Side-chain substitutions in a minibinder against a Candida rhodanese domain-containing protein

The site on this rhodanese domain-containing protein from Candida posed a mixed chemical problem. Isoleucine, tryptophan and phenylalanine side chains offered nonpolar surface to bury, but they lay among acidic and polar residues, many of them in loops. A binder had to cover the oily groups without stranding their polar neighbours away from water.

Target sequence: MTKIYSFSDLRFISRKTLKNWIQNGLSPSGKFLVIDVRDSDYIGGHIKNSINLPSNTFYDFLPNLYKKLYDDNIKVVVFHCMLSQSRGPSATLKFLRGIEEINQLEIKEHANNIDVFVLKGGFSKWQQDYGLDKSLTDNYNEEIWKFGME

Starting binder, a helical design of 82 residues: MKSFQEVVEDDEKAVEEAEKKGKSPEEVRKIAERYAGMMILIAMIALAAQGKAKELPPKHREFLKKMMKDKEFRKLEKKYLQ

Folding the sequences together gives this model.
């Protein structure tokens, strides 16, 4: 039976929760991966160890993503964009809905057991609290984020 | 002049407004691309002020070149950088 996912079915986590996972090196369920779906607005830094899969080509990359998660034994994925109000949730829905189309049984079963979240507040809120912390944020550029203020 | 943070927030508002008016997905995408172009332009100015203009990645520079040819982006540029 295939569940029809909607935005209301999406699970969100706070930036404090994700911060704790990064500091511990693991989520409660095991290895985790943060997927940043920003497109041309992928600027000013990113969450520690996150990968960028731009939303405009995300669907085409989905089969590669499922295989990566299987190969690396990833138990949790966290999606986000700049604000996590549109592209992040949309990519998460595409991920969940695409599992039933996976041809390789072992990859499909692995994907079915992944805990999937959206990071509330996106990179914008993340950088406000954690941008300057190099253990939590890679390639942060404070000067970009401060530009034009005051 | 508007700040980088204000452009980030205005991007979302503009996309939401376009969706409420029933704009096509293509039209909505173009609006979002123009705001991303503004973010890139502001980032380039901020980096240049620190002597770091070459730190802007090639894909962002190429995207900005595309945006500089777009008449609607040029109007947005004037609005934000006055």
């Amino acid at each position: 039976m295939t569940k029809i996912y909607s935005f209301s079915d999406l699970r969100f986590i706070s930036r404090k929760t994700l911060k704790n996972w990064i500091q511990n090196g693991l989520s409660p369920s095991g290895k985790f991966l943060v997927i940043d779906v920003r497109d041309s607005d992928y600027i000013g830094g990113h969450i520690k160890n996150s990968i960028n899969l731009p939303s405009n080509t995300f669907y085409d990359f989905l089969p590669n993503l499922y295989k990566k998660l299987y190969d690396d034994n990833i138990k949790v994925v966290v999606f986000h964009c700049m604000l996590s109000q549109s592209r992040g949730p949309s990519a998460t829905l595409k991920f969940l809905r695409g599992i039933e189309e996976i041809n390789q049984l072992e990859i499909k079963e692995h994907a079915n057991n992944i805990d999937v979240f959206v990071l509330k507040g996106g990179f914008s809120k993340w950088q406000q609290d954690y941008g300057l912390d190099k253990s939590l944020t890679d390639n942060y550029n404070e000067e970009i984020w401060k530009f034009g203020m005051e | 002049m508007k700040s980088f943070q204000e452009v980030v927030e205005d991007d979302e508002k503009a996309v939401e407004e376009a969706e409420k008016k029933g704009k096509s997905p293509e039209e909505v995408r173009k609006i979002a691309e123009r705001y991303a172009g503004m973010m890139i332009l502001i980032a380039m100015i901020a980096l240049a002020a620190q002597g770091k203009a070459k730190e802007l990645p090639p894909k962002h520079r190429e995207f900005l070149k595309k945006m500089m040819k777009d008449k609607e982006f040029r109007k947005l540029e004037k609005k934000y950088l006055q």

All structures and binding effects described here were computed, and none was measured. A script made each candidate by substitution in the incumbent, the best design up to that point.

F4Y was expected to weaken the complex greatly. In the starting design, F4 of binder helix 1 lay against the target's I43, I144 and W145, and its backbone hydrogen-bonded to that of target F147. With tyrosine there, no reliable bound arrangement emerged. The added hydroxyl was probably hard to accommodate in such nonpolar surroundings, and F4 stayed.

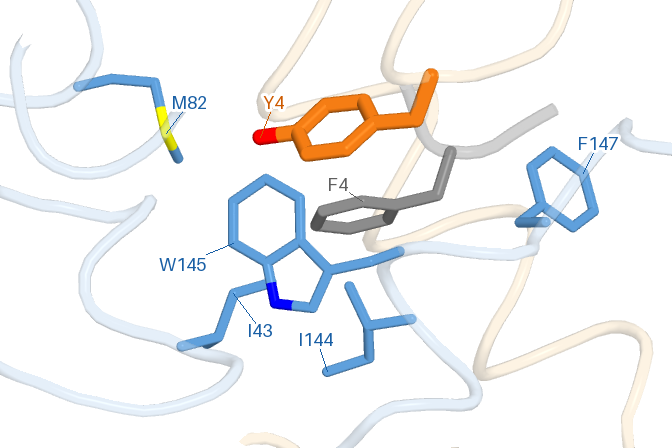
F4Y, with the old side chain in gray, the new one in orange, and target I43, M82, I144, W145 and F147 in blue. Only one of the repeated predictions is pictured each time, with dashes for its possible hydrogen bonds; the description keeps to bonds found in a majority of the models.

S3E/I42E read as a large loss for predicted binding. The binder's loop residue S3 had touched target G148 and M149, while I42 in helix 2 had rested on target F147. The candidate could not be placed with confidence and was dropped. A carboxylate is a poor replacement for hydrocarbon against a phenyl ring, although either substitution could have done the damage.

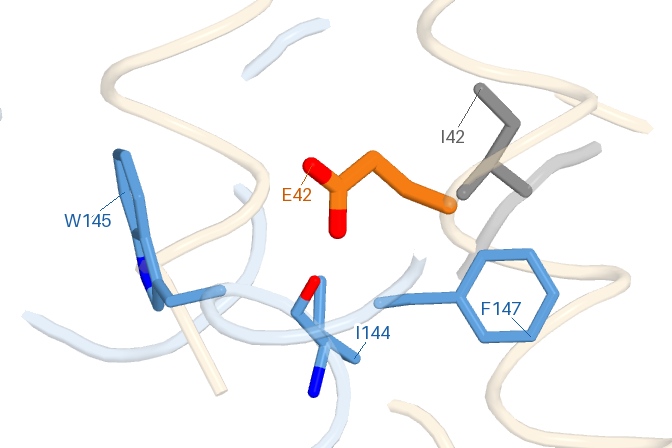
I42E laid onto the earlier design's pose, beside target I144, W145 and F147.

According to the structural model, H60F decreased binding. H60, in binder helix 3, had hydrogen-bonded to the backbone of target S40 and Y42. Phenylalanine, whose ring cannot make those bonds, only grazed these residues and target I43. Binder L81 gained contact with target F147, but binder I40, A46 and L47 lost their contacts with target S40, F147 and I144, respectively. The histidine may have helped to seat the neighbouring helix, and it was retained.

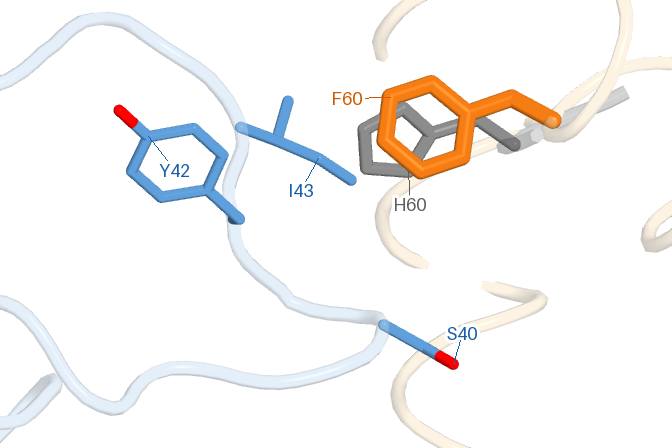
H60F beside target S40, Y42 and I43.

The I42G candidate was predicted to bind far more loosely than the incumbent and was set aside. Glycine removed the helix 2 side chain that had met target F147, and the modelling gave no dependable complex. Lost nonpolar contact and a more flexible helix were both plausible causes.

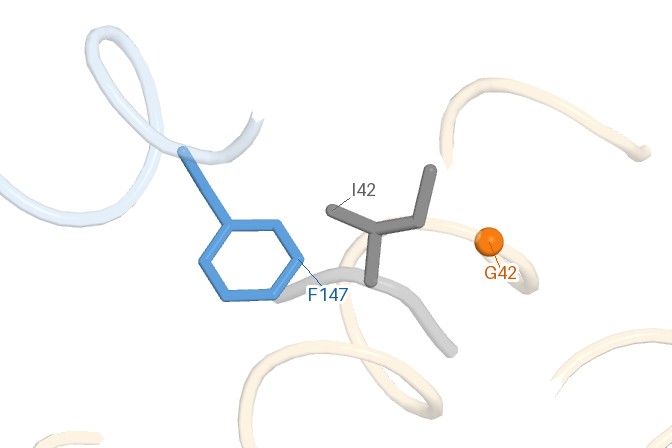
I42G laid onto the earlier design's pose, beside target F147.

In the calculations, A36G appeared to boost binding. A36 in binder helix 2 had pressed against target S40 and D41, whereas glycine only brushed them. Less contact did not obviously explain a gain, though the methyl group may have been crowding this polar loop. The candidate became the incumbent, and G36 was carried forward.

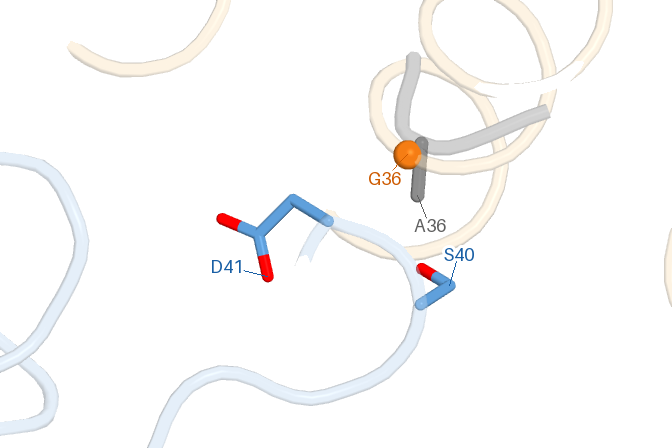
A36G beside target S40 and D41.

As for F4Y, now made on the A36G background, the binder ended up with worse predicted binding. Y4 kept the contacts with target I144 and W145 and the backbone hydrogen bond to target F147, but lost the one phenylalanine had made with target I43. Both tests of tyrosine thus suggested that the site suited an unsubstituted ring, and the incumbent stood.

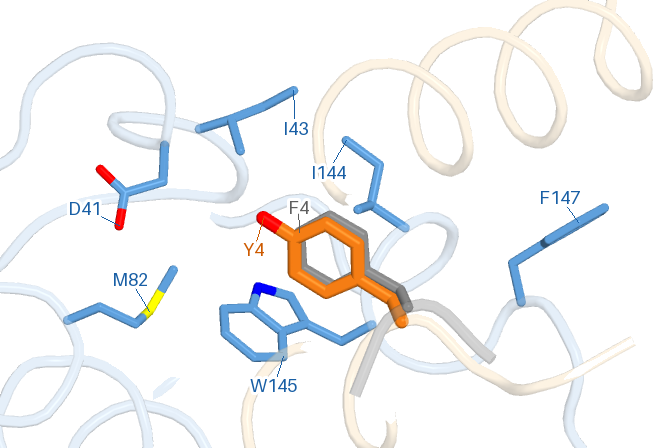
F4Y among target D41, I43, M82, I144, W145 and F147.

V15K/F63I was expected to leave the complex much weaker. V15 in binder helix 1 had been at the edge of contact with target S86, and F63 in helix 3 had leaned on target S40. No trustworthy pose was found, and neither substitution was kept. The effect of the new charge could not be separated from that of losing the aromatic ring.

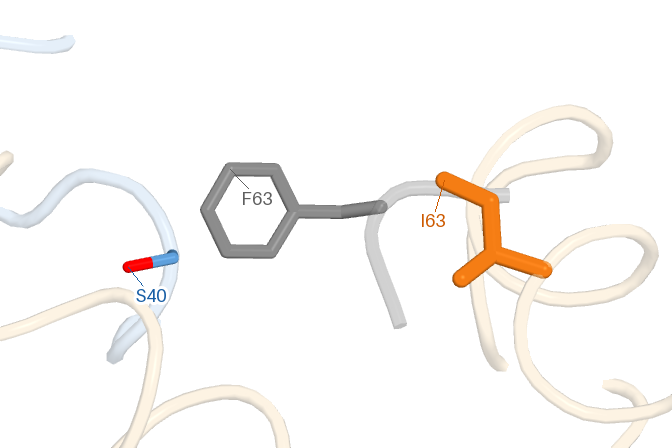
F63I laid onto the earlier design's pose, beside target S40.

H60D amounted to a loss for modelled binding. In the incumbent, H60 hydrogen-bonded to the backbone of target Y42 and touched target I43, while aspartate made no lasting contact. Target F147 also exchanged binder A46 for L81 as a partner. Since phenylalanine had fallen short as well, the position seemed to need histidine's combination of reach and hydrogen bonding, and H60 remained.

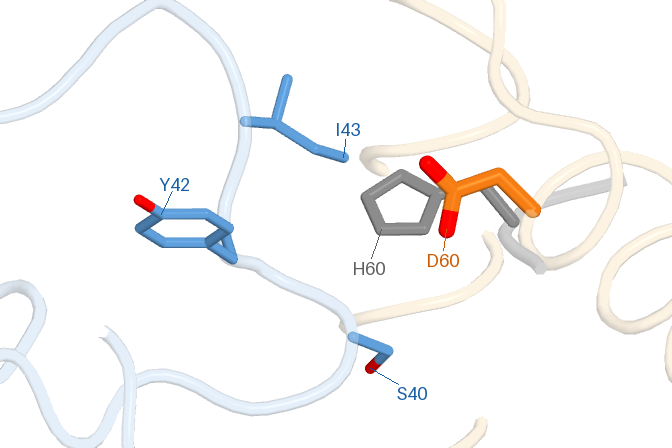
H60D beside target S40, Y42 and I43.

The model indicated that E19D sharply decreased binding. E19 in binder helix 1 had formed a hydrogen bond with target S86, and the aspartate candidate had no well-defined position on the target. The charge was unchanged, which pointed to aspartate's shorter reach or its lower preference for helices. Glutamate was kept.

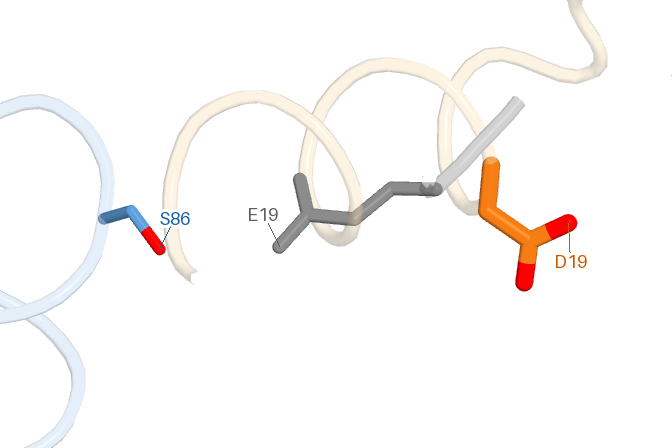
E19D laid onto the earlier design's pose, beside target S86.

With I42W, the binder was computed to be much looser than the incumbent. Isoleucine had lain against target F147, and tryptophan gave no convincing complex, perhaps because the indole was too bulky. Together with the glycine result, this suggested that binder position 42 called for a medium-sized nonpolar side chain, and it remained isoleucine.

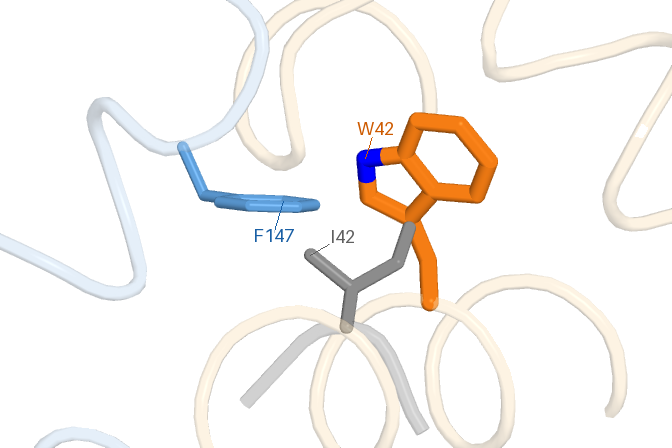
I42W beside target F147.

V8L/E16K appeared to compromise predicted binding severely. Both positions lay in binder helix 1. Leucine kept valine's contacts with target M82 and W145, and K16 hydrogen-bonded to target Q85, which E16 had scarcely reached. However, binder F4 lost its backbone hydrogen bond to target F147, and binder A46 parted from target I144. One or both substitutions may have shifted the binder at a cost that the new bond could not repay. Both were discarded.

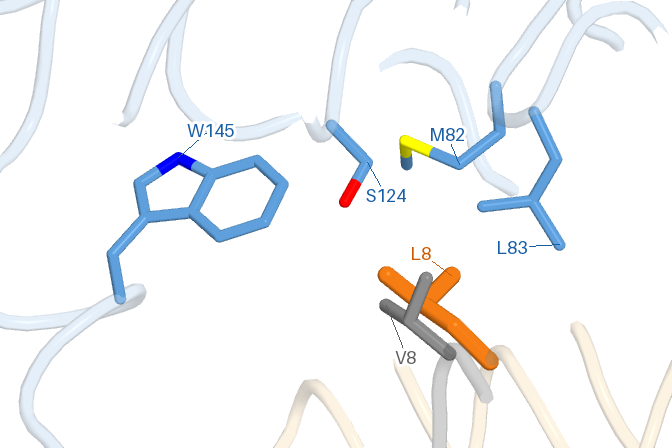
V8L among target M82, L83, S124 and W145.

With E12L/A43L, the binder ended up binding far worse in the model. E12 in helix 1 had lain along target L83 and Q85, and A43 in helix 2 had sat against target I144. The candidate yielded no credible pose and was rejected. Leucine may have overfilled the space that alanine occupied, but the loss of a polar group at binder position 12 could also have mattered.

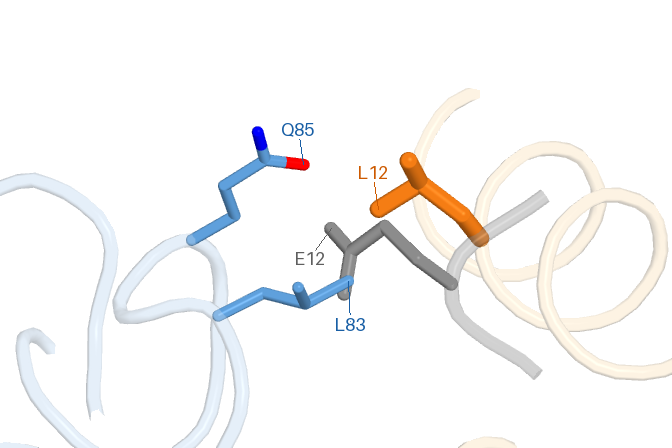
E12L laid onto the earlier design's pose, beside target L83 and Q85.

S3P/E19M was expected to weaken the complex substantially. Binder S3 had touched target G148, and binder E19 had hydrogen-bonded to target S86. Proline restricts the backbone, here directly before F4, and methionine lacks glutamate's carboxylate. With the bound geometry unresolved, neither could be singled out, and the incumbent was unchanged.

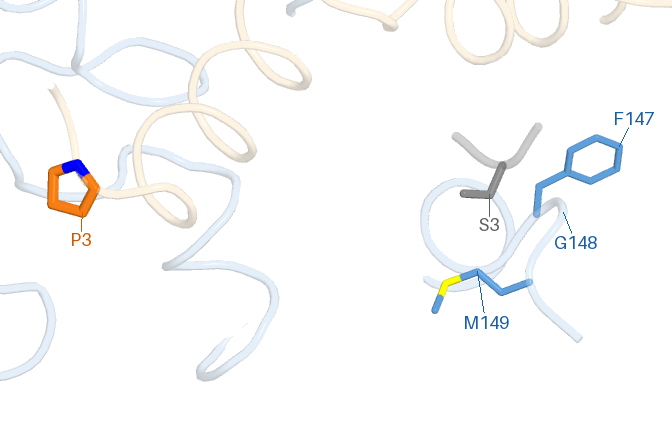
S3P laid onto the earlier design's pose, beside target F147, G148 and M149.

E16H/L47V came out as a heavy loss for computed binding. Binder E16 had made only glancing contact with target Q85, while L47 in helix 2 had covered part of target I144. Valine is shorter than leucine and less suited to a helix, which offered one explanation. The pose was uncertain, however, and the histidine's share was unknown. Neither substitution went forward.

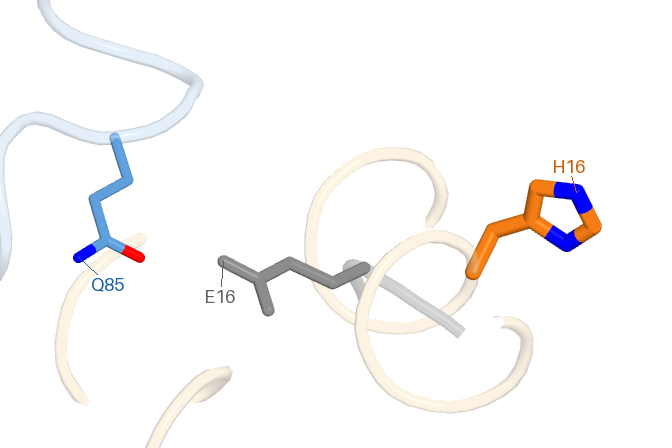
E16H laid onto the earlier design's pose, beside target Q85.

According to the prediction, I40D/Q50M greatly decreased binding. In binder helix 2, I40 had contacted target S40 and I43, and Q50 had met target E143. The candidate could not be positioned reliably and was dropped. Aspartate would have put a negative charge into a nonpolar contact near target D41, a plausible penalty, though it was not tested apart from the methionine.

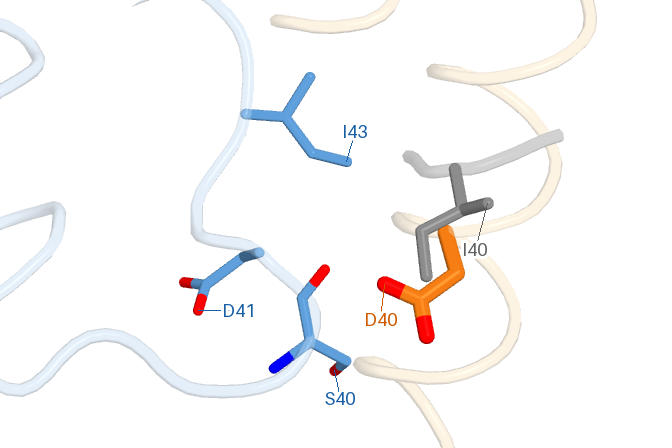
I40D laid onto the earlier design's pose, beside target S40, D41 and I43.

The M1R candidate was predicted to bind more tightly than the incumbent. At the binder's N-terminus, arginine lay against target F147 as methionine had. Binder L81 gained contact with that ring while A46 lost it, and binder V8 lost contact with target W145. A cation next to an aromatic ring, on a site bearing acidic residues, could have been favorable, but the contacts did not establish the cause. R1 joined G36 in the new incumbent.

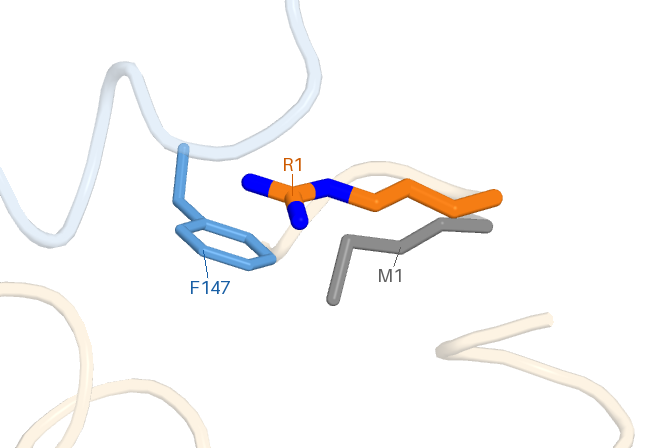
M1R beside target F147.

E12Q/Q50S appeared to boost modelled binding. Binder Q12 kept the contacts with target L83 and Q85, and binder S50 still touched target E143. The new contacts arose elsewhere, as binder L47 settled against target I144 and the binder's loop residue K52 formed a salt bridge with target E143. The smaller serine may have allowed a closer approach, and removing a negative charge may have suited the acidic site. Neither substitution was tested alone, and both were carried forward.

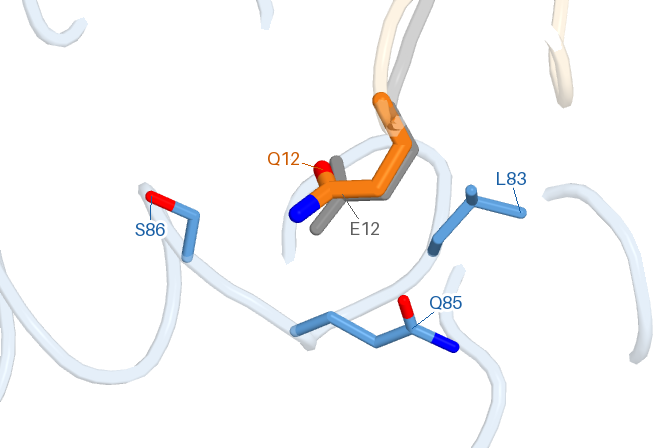
E12Q beside target L83, Q85 and S86.

As for R1I, the binder ended up with weaker predicted binding. Isoleucine still touched target F147, which regained binder A46 and lost binder L81. The L81 contact alone was unlikely to explain the outcome, since it had also appeared in both unsuccessful H60 candidates. Arginine had outperformed two nonpolar residues, suggesting a role for its charged end, and it was kept.

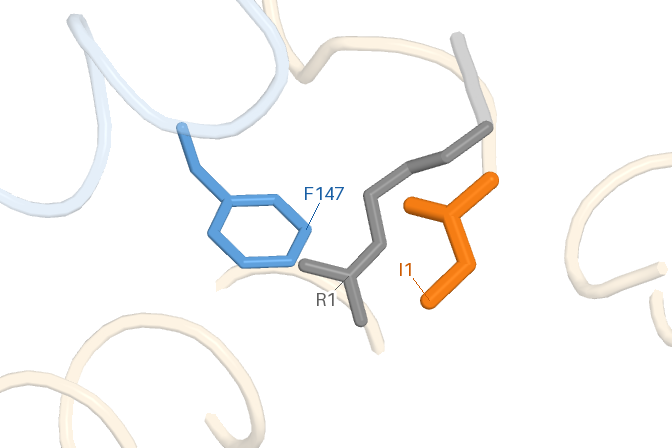
R1I beside target F147.

The best design overall carried M1R/E12Q/A36G/Q50S. Its complex was modelled with confidence, and it was predicted to bind far better than the starting design.

Final binder sequence: RKSFQEVVEDDQKAVEEAEKKGKSPEEVRKIAERYGGMMILIAMIALAASGKAKELPPKHREFLKKMMKDKEFRKLEKKYLQ

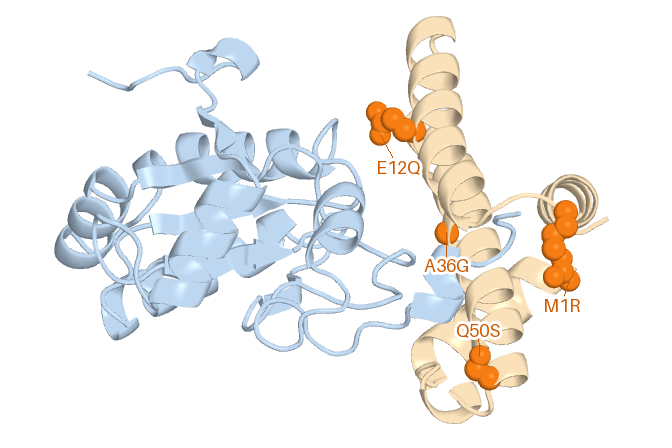
The whole final complex, with the target in pale blue, the binder in pale orange, and the side chains that differ from the start as orange spheres.

Taken together, the predictions favored a closely fitted nonpolar core over target I43, I144, W145 and F147. Binder F4 contacted the first three and made a backbone hydrogen bond to the fourth. Binder I40, A43, A46 and L47 covered the two target isoleucines between them, while binder I42, I45 and L81 gathered around target F147. Binder V8 extended the interface to target M82 and L83, and binder F63 to target S40. Phenylalanine was preferred to tyrosine at binder position 4, and isoleucine to either glycine or tryptophan at 42.

Around that core, the predictions favored a binder with arginine at 1, glycine at 36, and glutamine at 12 together with serine at 50, a pair that came with a salt bridge from binder K52 to target E143. They also favored keeping binder H60 and E19, although the hydrogen bonds these made earlier were not among the final design's contacts. The changes to avoid were those that added polarity to the core, greatly altered the size of a fitted side chain, or shortened or removed a hydrogen-bonding one. Paired substitutions involving binder S3, V8, I40, A43, L47 or F63 were also strongly disfavored, though the individual needs of those positions remained unresolved.